Researcher: A tryptophan, the bulkiest of side chains, sits on a strand of our target, a DUF3085 domain-containing protein from Pectobacterium.

The target sequence is: MIRLNKMELSDLSLSDYSVSSMTLSADHKTITLHADGATLFSINEMGDIFDSCDLIIESPNEIKISLYDHEEKKWMDNTVGDVLKDVCELLIDDDIFLRGFGLNTGMWMEIKILKPTDVTAILN

The starting minibinder is: MSRRRRRRRRRRERRVAFMSEEDREILENLEEELAEYLEEEGIDEEDIEDLVEEAIDIALGNNVSPEHLEKRKGYLIYLVDQLAEELAEQ

Co-folded model of the target and the binder:
Amino acid sequence: MIRLNKMELSDLSLSDYSVSSMTLSADHKTITLHADGATLFSINEMGDIFDSCDLIIESPNEIKISLYDHEEKKWMDNTVGDVLKDVCELLIDDDIFLRGFGLNTGMWMEIKILKPTDVTAILN
Amino acid sequence: MSRRRRRRRRRRERRVAFMSEEDREILENLEEELAEYLEEEGIDEEDIEDLVEEAIDIALGNNVSPEHLEKRKGYLIYLVDQLAEELAEQ
């Protein structure tokens, strides 16, 4: 088990793995994304492979979920309620951007998480 | 160049150094498919090669393996659409 703080997440990749769940706690303060693997590039240039990852995001100000319409070439709201199948882009800064494909629509999807107070990852 | 682009480039360089012949063939086929897509979209032939190359570079820099890219072609379509839009705004 390895625990990563926010600054250590820049070497984390979820690109080759599937999201098995993404949940919001009952108090709406904690987002937990579970992936069936992860690759960490902090030590090995080819990366160290892990069997699972929990990405834990605390107290965001706002969560926006959008789907990309390839024919109209623009983002639209996630009114159909799709969820991430995978995370091809994981961008961690003051805001967090998760981009991948929607499990149900197959559309390119973005989850924007604004100004969380903390972000950690637990790799197993 | 943004911090995000620099990080993607470094990740790509690592993947290319260890790329198998099978992965290379997958990328070549994907490049051809992307080029055909951009031709159908009316993009000038002189820009197509650069757009395809940059999209592949971004995807590899995000550590998406060629095998997974073949299953996620929509990601590459999204990338070239974004890059083409940026080019048109210049």

Modeller: Every structure and outcome here is a computed prediction, untested by experiment.

Researcher: The starting binder has no reliable docked position, so its contacts are unknown. Is it deleterious to mutate its loop valine 64 to aspartate and its fifth-helix tyrosine 78 to asparagine?

Modeller: Yes, predicted binding weakens, and the start remains the baseline. Both mutations remove nonpolar surface, but without a dependable structure neither can be singled out.

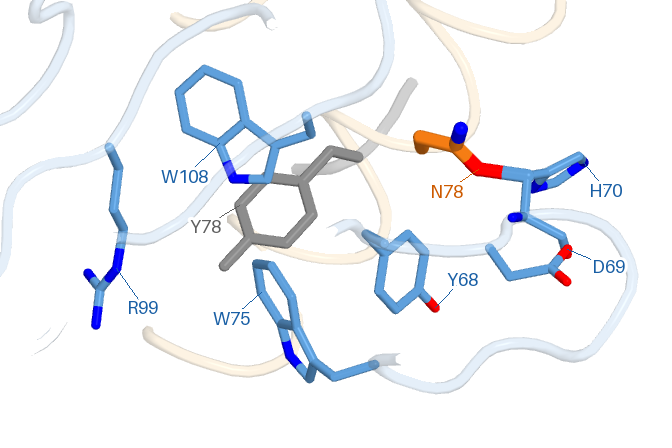
Tyrosine 78 to asparagine, with the old side chain gray, the new one orange, and target residues including Tyr68, Trp75 and Trp108 blue. These views use one predicted model apiece and draw its polar contacts as dashes; a bond that most other predictions lack is treated as absent in the text.

Researcher: Does tyrosine 75 to arginine, in the same binder helix, damage the interface?

Modeller: Yes, binding likely suffers. The placement is still uncertain, so no contact explains why.

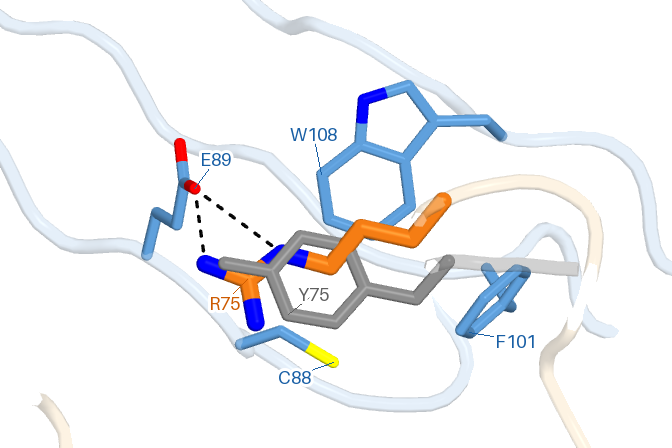
Tyrosine 75 to arginine, with target Cys88, Glu89, Phe101 and Trp108.

Researcher: How would the binder fare with histidine 68 to lysine, in its fourth helix?

Modeller: Likely on par with the baseline. The docking stays unresolved, and the mutation is not kept.

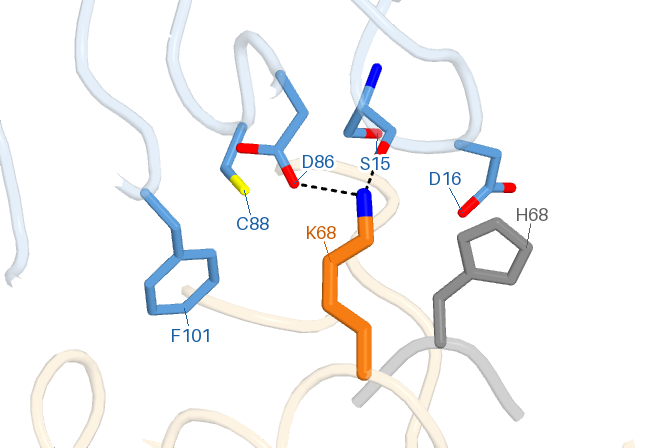
Histidine 68 to lysine, with target Ser15, Asp16 and Asp86.

Researcher: Which way does binding move with tyrosine 75 to tryptophan plus tyrosine 78 to phenylalanine?

Modeller: Upward, in the prediction, and this variant becomes the baseline. The binder now has a defined position. Its Trp75 lies against target Cys88, Glu89, Phe101 and Trp108, and hydrogen-bonds to Glu89. Its Phe78 nestles against the target's Tyr68, Trp75 and Trp108. A broader ring at 75 and a less polar one at 78 plausibly suit this aromatic surface, though their contributions cannot be separated.

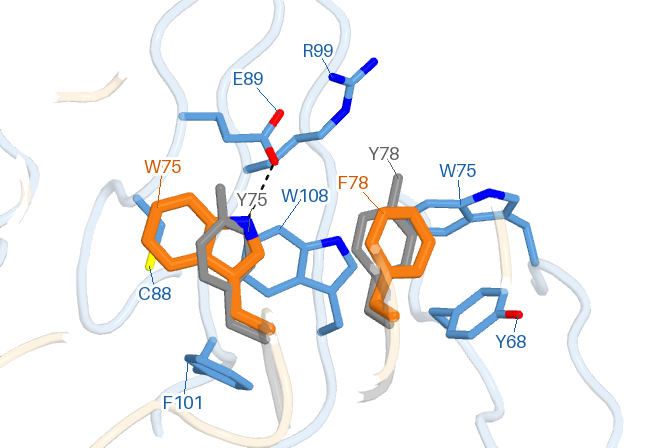
Tyrosine 75 to tryptophan and tyrosine 78 to phenylalanine, with target Tyr68, Trp75, Glu89, Phe101 and Trp108.

Researcher: Further along that helix, binder Asp81 forms a salt bridge with target Lys73. Is aspartate 81 to glutamine deleterious?

Modeller: Yes, severely so in the prediction, and the binder loses its defined position. Glutamine is polar but neutral, which suggests the charge matters.

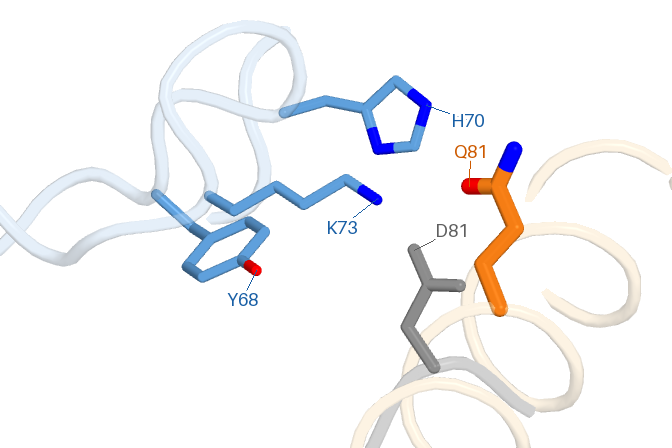
Aspartate 81 to glutamine, with target Tyr68, His70 and Lys73.

Researcher: The binder's loop residue Val64 rests against target Ser15. Can you tell me whether valine 64 to tyrosine damages the interface?

Modeller: Yes, binding is expected to suffer greatly. No reliable complex emerges, perhaps because the ring needs more room than this loop has.

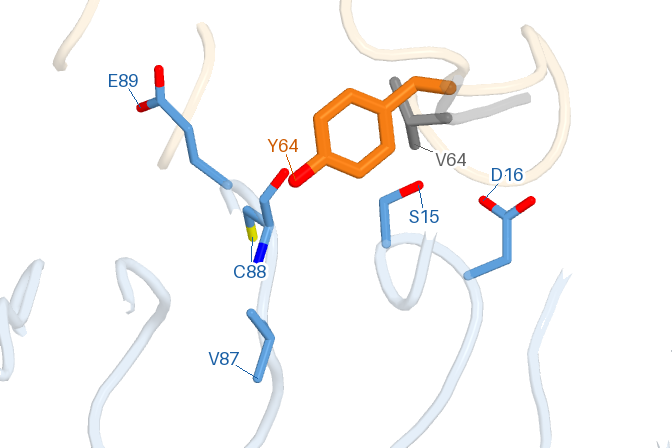
Valine 64 to tyrosine, with target Ser15, Asp16 and Glu89.

Researcher: Tyr37, in the binder's second helix, only grazes target His70 and Lys73. How would tyrosine 37 to tryptophan fare?

Modeller: Likely worse than the baseline, with uncertain docking. Such light contacts do not readily explain the loss.

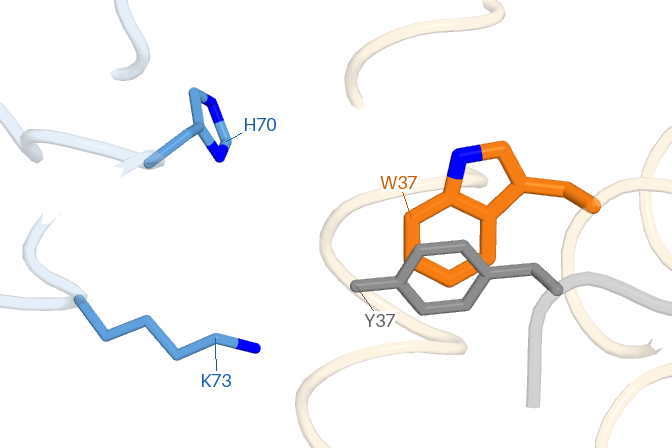
Tyrosine 37 to tryptophan, with target His70 and Lys73.

Researcher: And which direction does binding take with tyrosine 37 to isoleucine?

Modeller: Downward, as modelled, again without a settled placement. Larger and smaller replacements both lose, so tyrosine's particular shape or hydroxyl may matter.

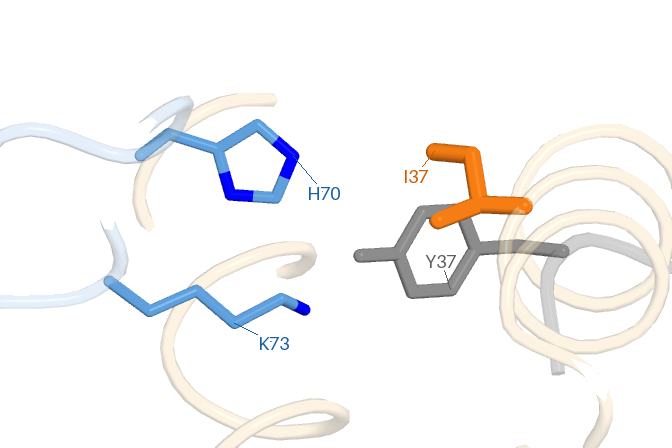
Tyrosine 37 to isoleucine, with target His70 and Lys73.

Researcher: Arg7, in the binder's first helix, hydrogen-bonds to target Ser10 and forms a salt bridge with Asp11. Is arginine 7 to lysine, together with tyrosine 37 to tryptophan, deleterious?

Modeller: Yes, predicted binding falls and the arrangement becomes unclear. The mutation at 37 is unfavorable alone, so this says little about lysine, which keeps the positive charge.

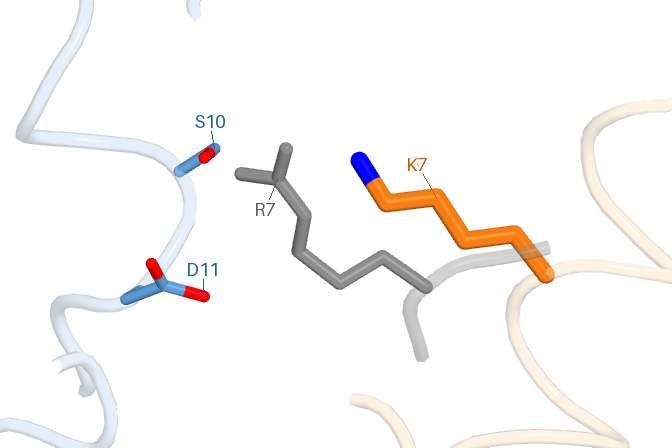
Arginine 7 to lysine, with target Ser10 and Asp11.

Researcher: Binder loop residue Asn63 contacts target Ser13 and Phe41, while binder Phe78 meets the aromatic cluster. Does asparagine 63 to isoleucine with phenylalanine 78 to methionine harm the interface?

Modeller: Yes, computed binding suffers badly, leaving no trustworthy contacts. A branched residue might strain the loop, and methionine lacks a flat ring, but either mutation could be responsible.

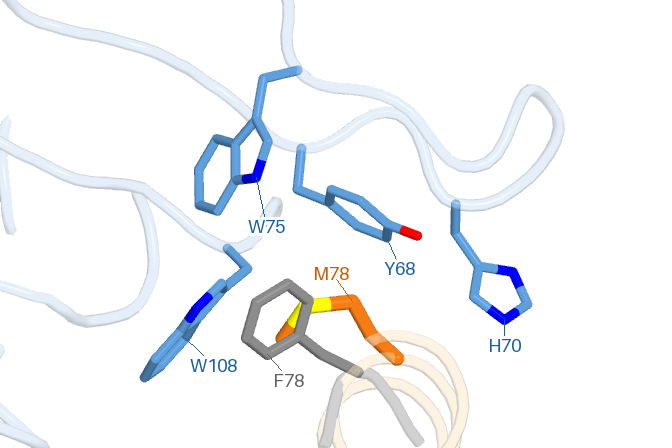
Phenylalanine 78 to methionine, with target Tyr68, Trp75 and Trp108.

Researcher: Binder Ser65, in the loop, hydrogen-bonds to target Asp16 through both backbone and side chain. Binder Gln82, in the fifth helix, brushes target Tyr68. How would serine 65 to asparagine plus glutamine 82 to valine fare?

Modeller: Likely worse than the baseline, with no clear docking. Asparagine may disturb the bonds to Asp16, or valine may weaken the helix.

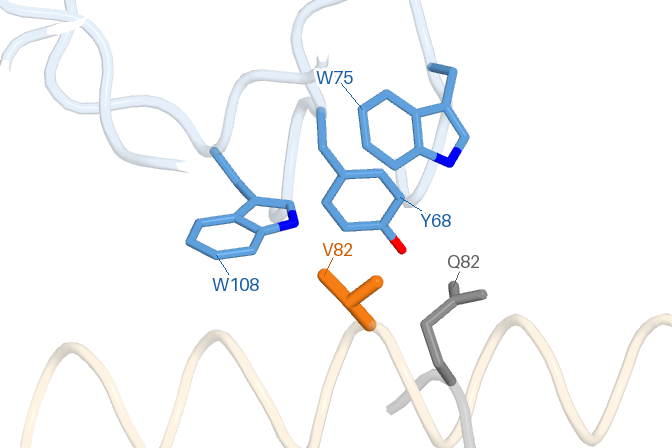
Glutamine 82 to valine, with target Tyr68, Trp75 and Trp108.

Researcher: In the binder's first helix, Arg14 forms a salt bridge with target Glu45, and Phe18 leans on target Met46. Where does binding go with arginine 14 to alanine and phenylalanine 18 to arginine?

Modeller: It stays about flat in the prediction, so the baseline stands. Both new residues touch Met46, and Arg18 hydrogen-bonds to its backbone. Elsewhere, binder Arg15 gains a salt bridge with target Asp16, while binder Asn62, Arg72 and Trp75 lose hydrogen bonds. The gains may offset the losses.

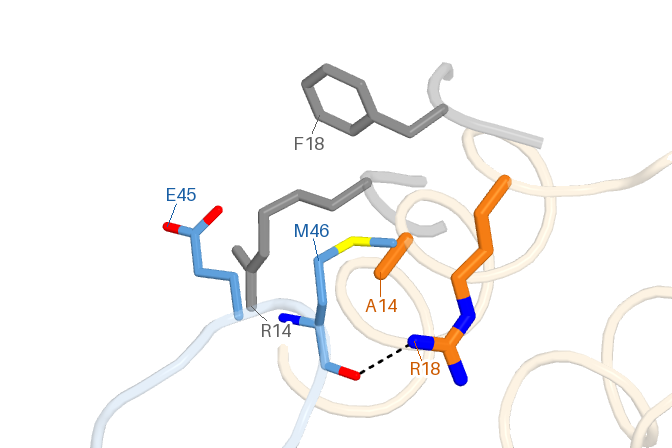
Arginine 14 to alanine and phenylalanine 18 to arginine, with target Glu45 and Met46.

Researcher: Asn62, in the binder's third helix, hydrogen-bonds through its backbone to target Ser13 and Ser15 and sits against Glu89. Is asparagine 62 to glutamate deleterious?

Modeller: Yes, modelled binding declines, and the placement becomes doubtful. Repulsion from target Glu89 is a plausible cause.

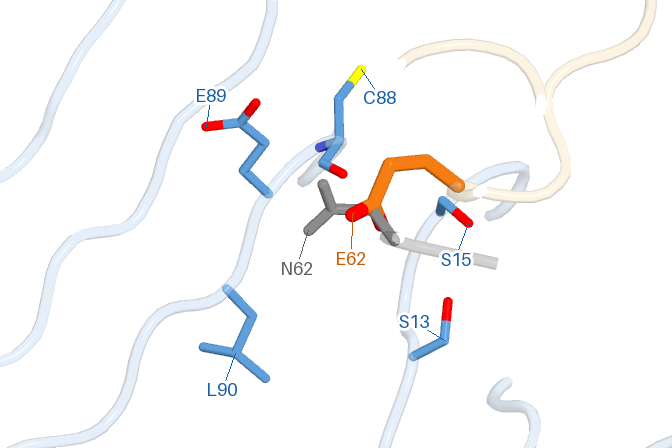
Asparagine 62 to glutamate, with target Ser13, Ser15 and Glu89.

Researcher: Returning to the binder's salt bridge with target Lys73, does aspartate 81 to leucine damage the interface?

Modeller: Yes, predicted binding drops sharply, with no dependable complex. Leucine and glutamine both lack the negative charge, strengthening the inference that this salt bridge is important.

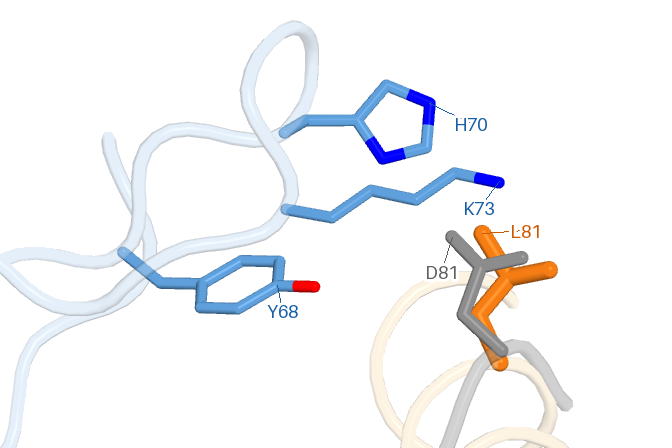
Aspartate 81 to leucine, with target Tyr68, His70 and Lys73.

Researcher: Were the binder to carry serine 65 to threonine, where it hydrogen-bonds to target Asp16, how would it fare?

Modeller: Likely worse than the baseline, and its position is unresolved. Threonine keeps the hydroxyl but adds a methyl group. Limited room would fit both this and the earlier asparagine variant.

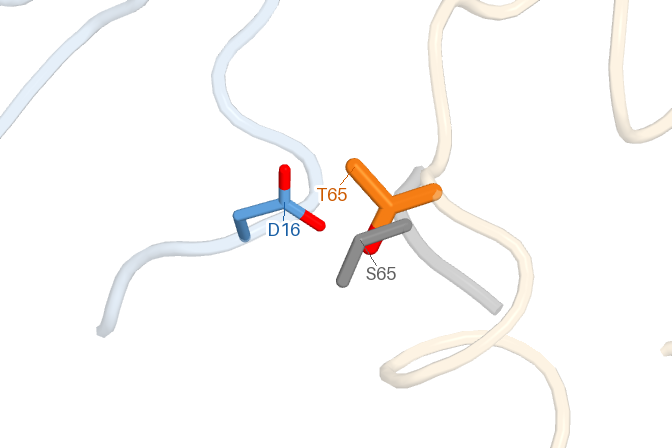
Serine 65 to threonine, with target Asp16.

Researcher: Which way does binding move with asparagine 63 to glycine, at the binder's loop contact with target Ser13 and Phe41?

Modeller: Sharply upward, as predicted, making this the baseline. Gly63 only skims target Ser13, Ser15, Asp16 and Phe41, while binder His68 shifts its hydrogen bond from the side chain of Asp16 to its backbone. Glycine's small size and backbone freedom may let the loop settle more comfortably. That would also fit the loss in the variant carrying isoleucine here.

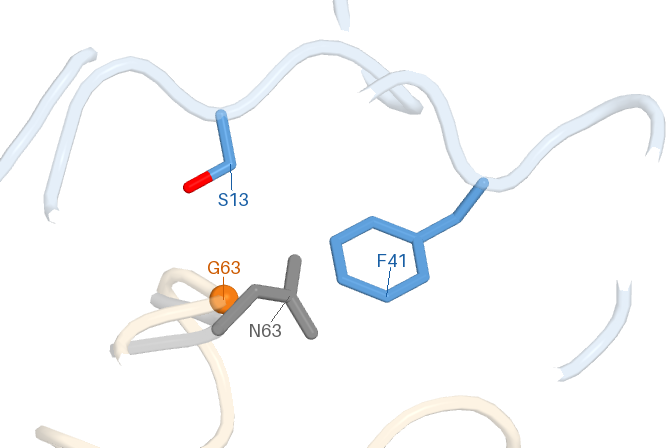
Asparagine 63 to glycine, with target Ser13 and Phe41.

Researcher: Which design comes out best overall?

Modeller: The one combining asparagine 63 to glycine, tyrosine 75 to tryptophan and tyrosine 78 to phenylalanine. It is predicted to bind far better than the start, with a confidently modelled interface.

Its sequence is: MSRRRRRRRRRRERRVAFMSEEDREILENLEEELAEYLEEEGIDEEDIEDLVEEAIDIALGNGVSPEHLEKRKGWLIFLVDQLAEELAEQ

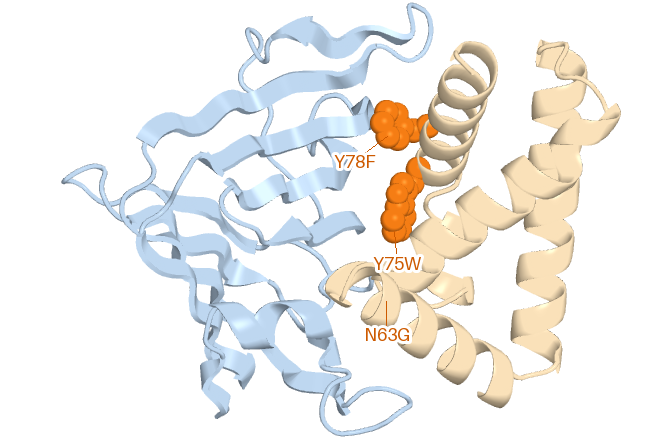
The whole final complex, with the target pale blue, the binder pale orange, and side chains that differ from the start as orange spheres.

Researcher: What does this target want from a binder?

Modeller: The predictions favor tryptophan at binder position 75 paired with phenylalanine at 78, covering the aromatic surface around target Trp108. Beside them, they favor aspartate at 81 facing target Lys73, which also forms a salt bridge with binder Glu41.

Along the target loop from Ser13 to Asp16, they favor a compact binder segment: neutral Asn62, flexible Gly63, modest Val64 and small, hydrogen-bonding Ser65. Binder His68 and Arg72 add hydrogen bonds to that loop's backbone. Tyrosine is preferred at binder position 37, whereas 14 and 18 appear more tolerant.

The predictions argue against removing the charge at 81, adding bulk at 63 to 65, placing an acid at 62 near target Glu89 and, more tentatively, giving up the rings at 75 and 78.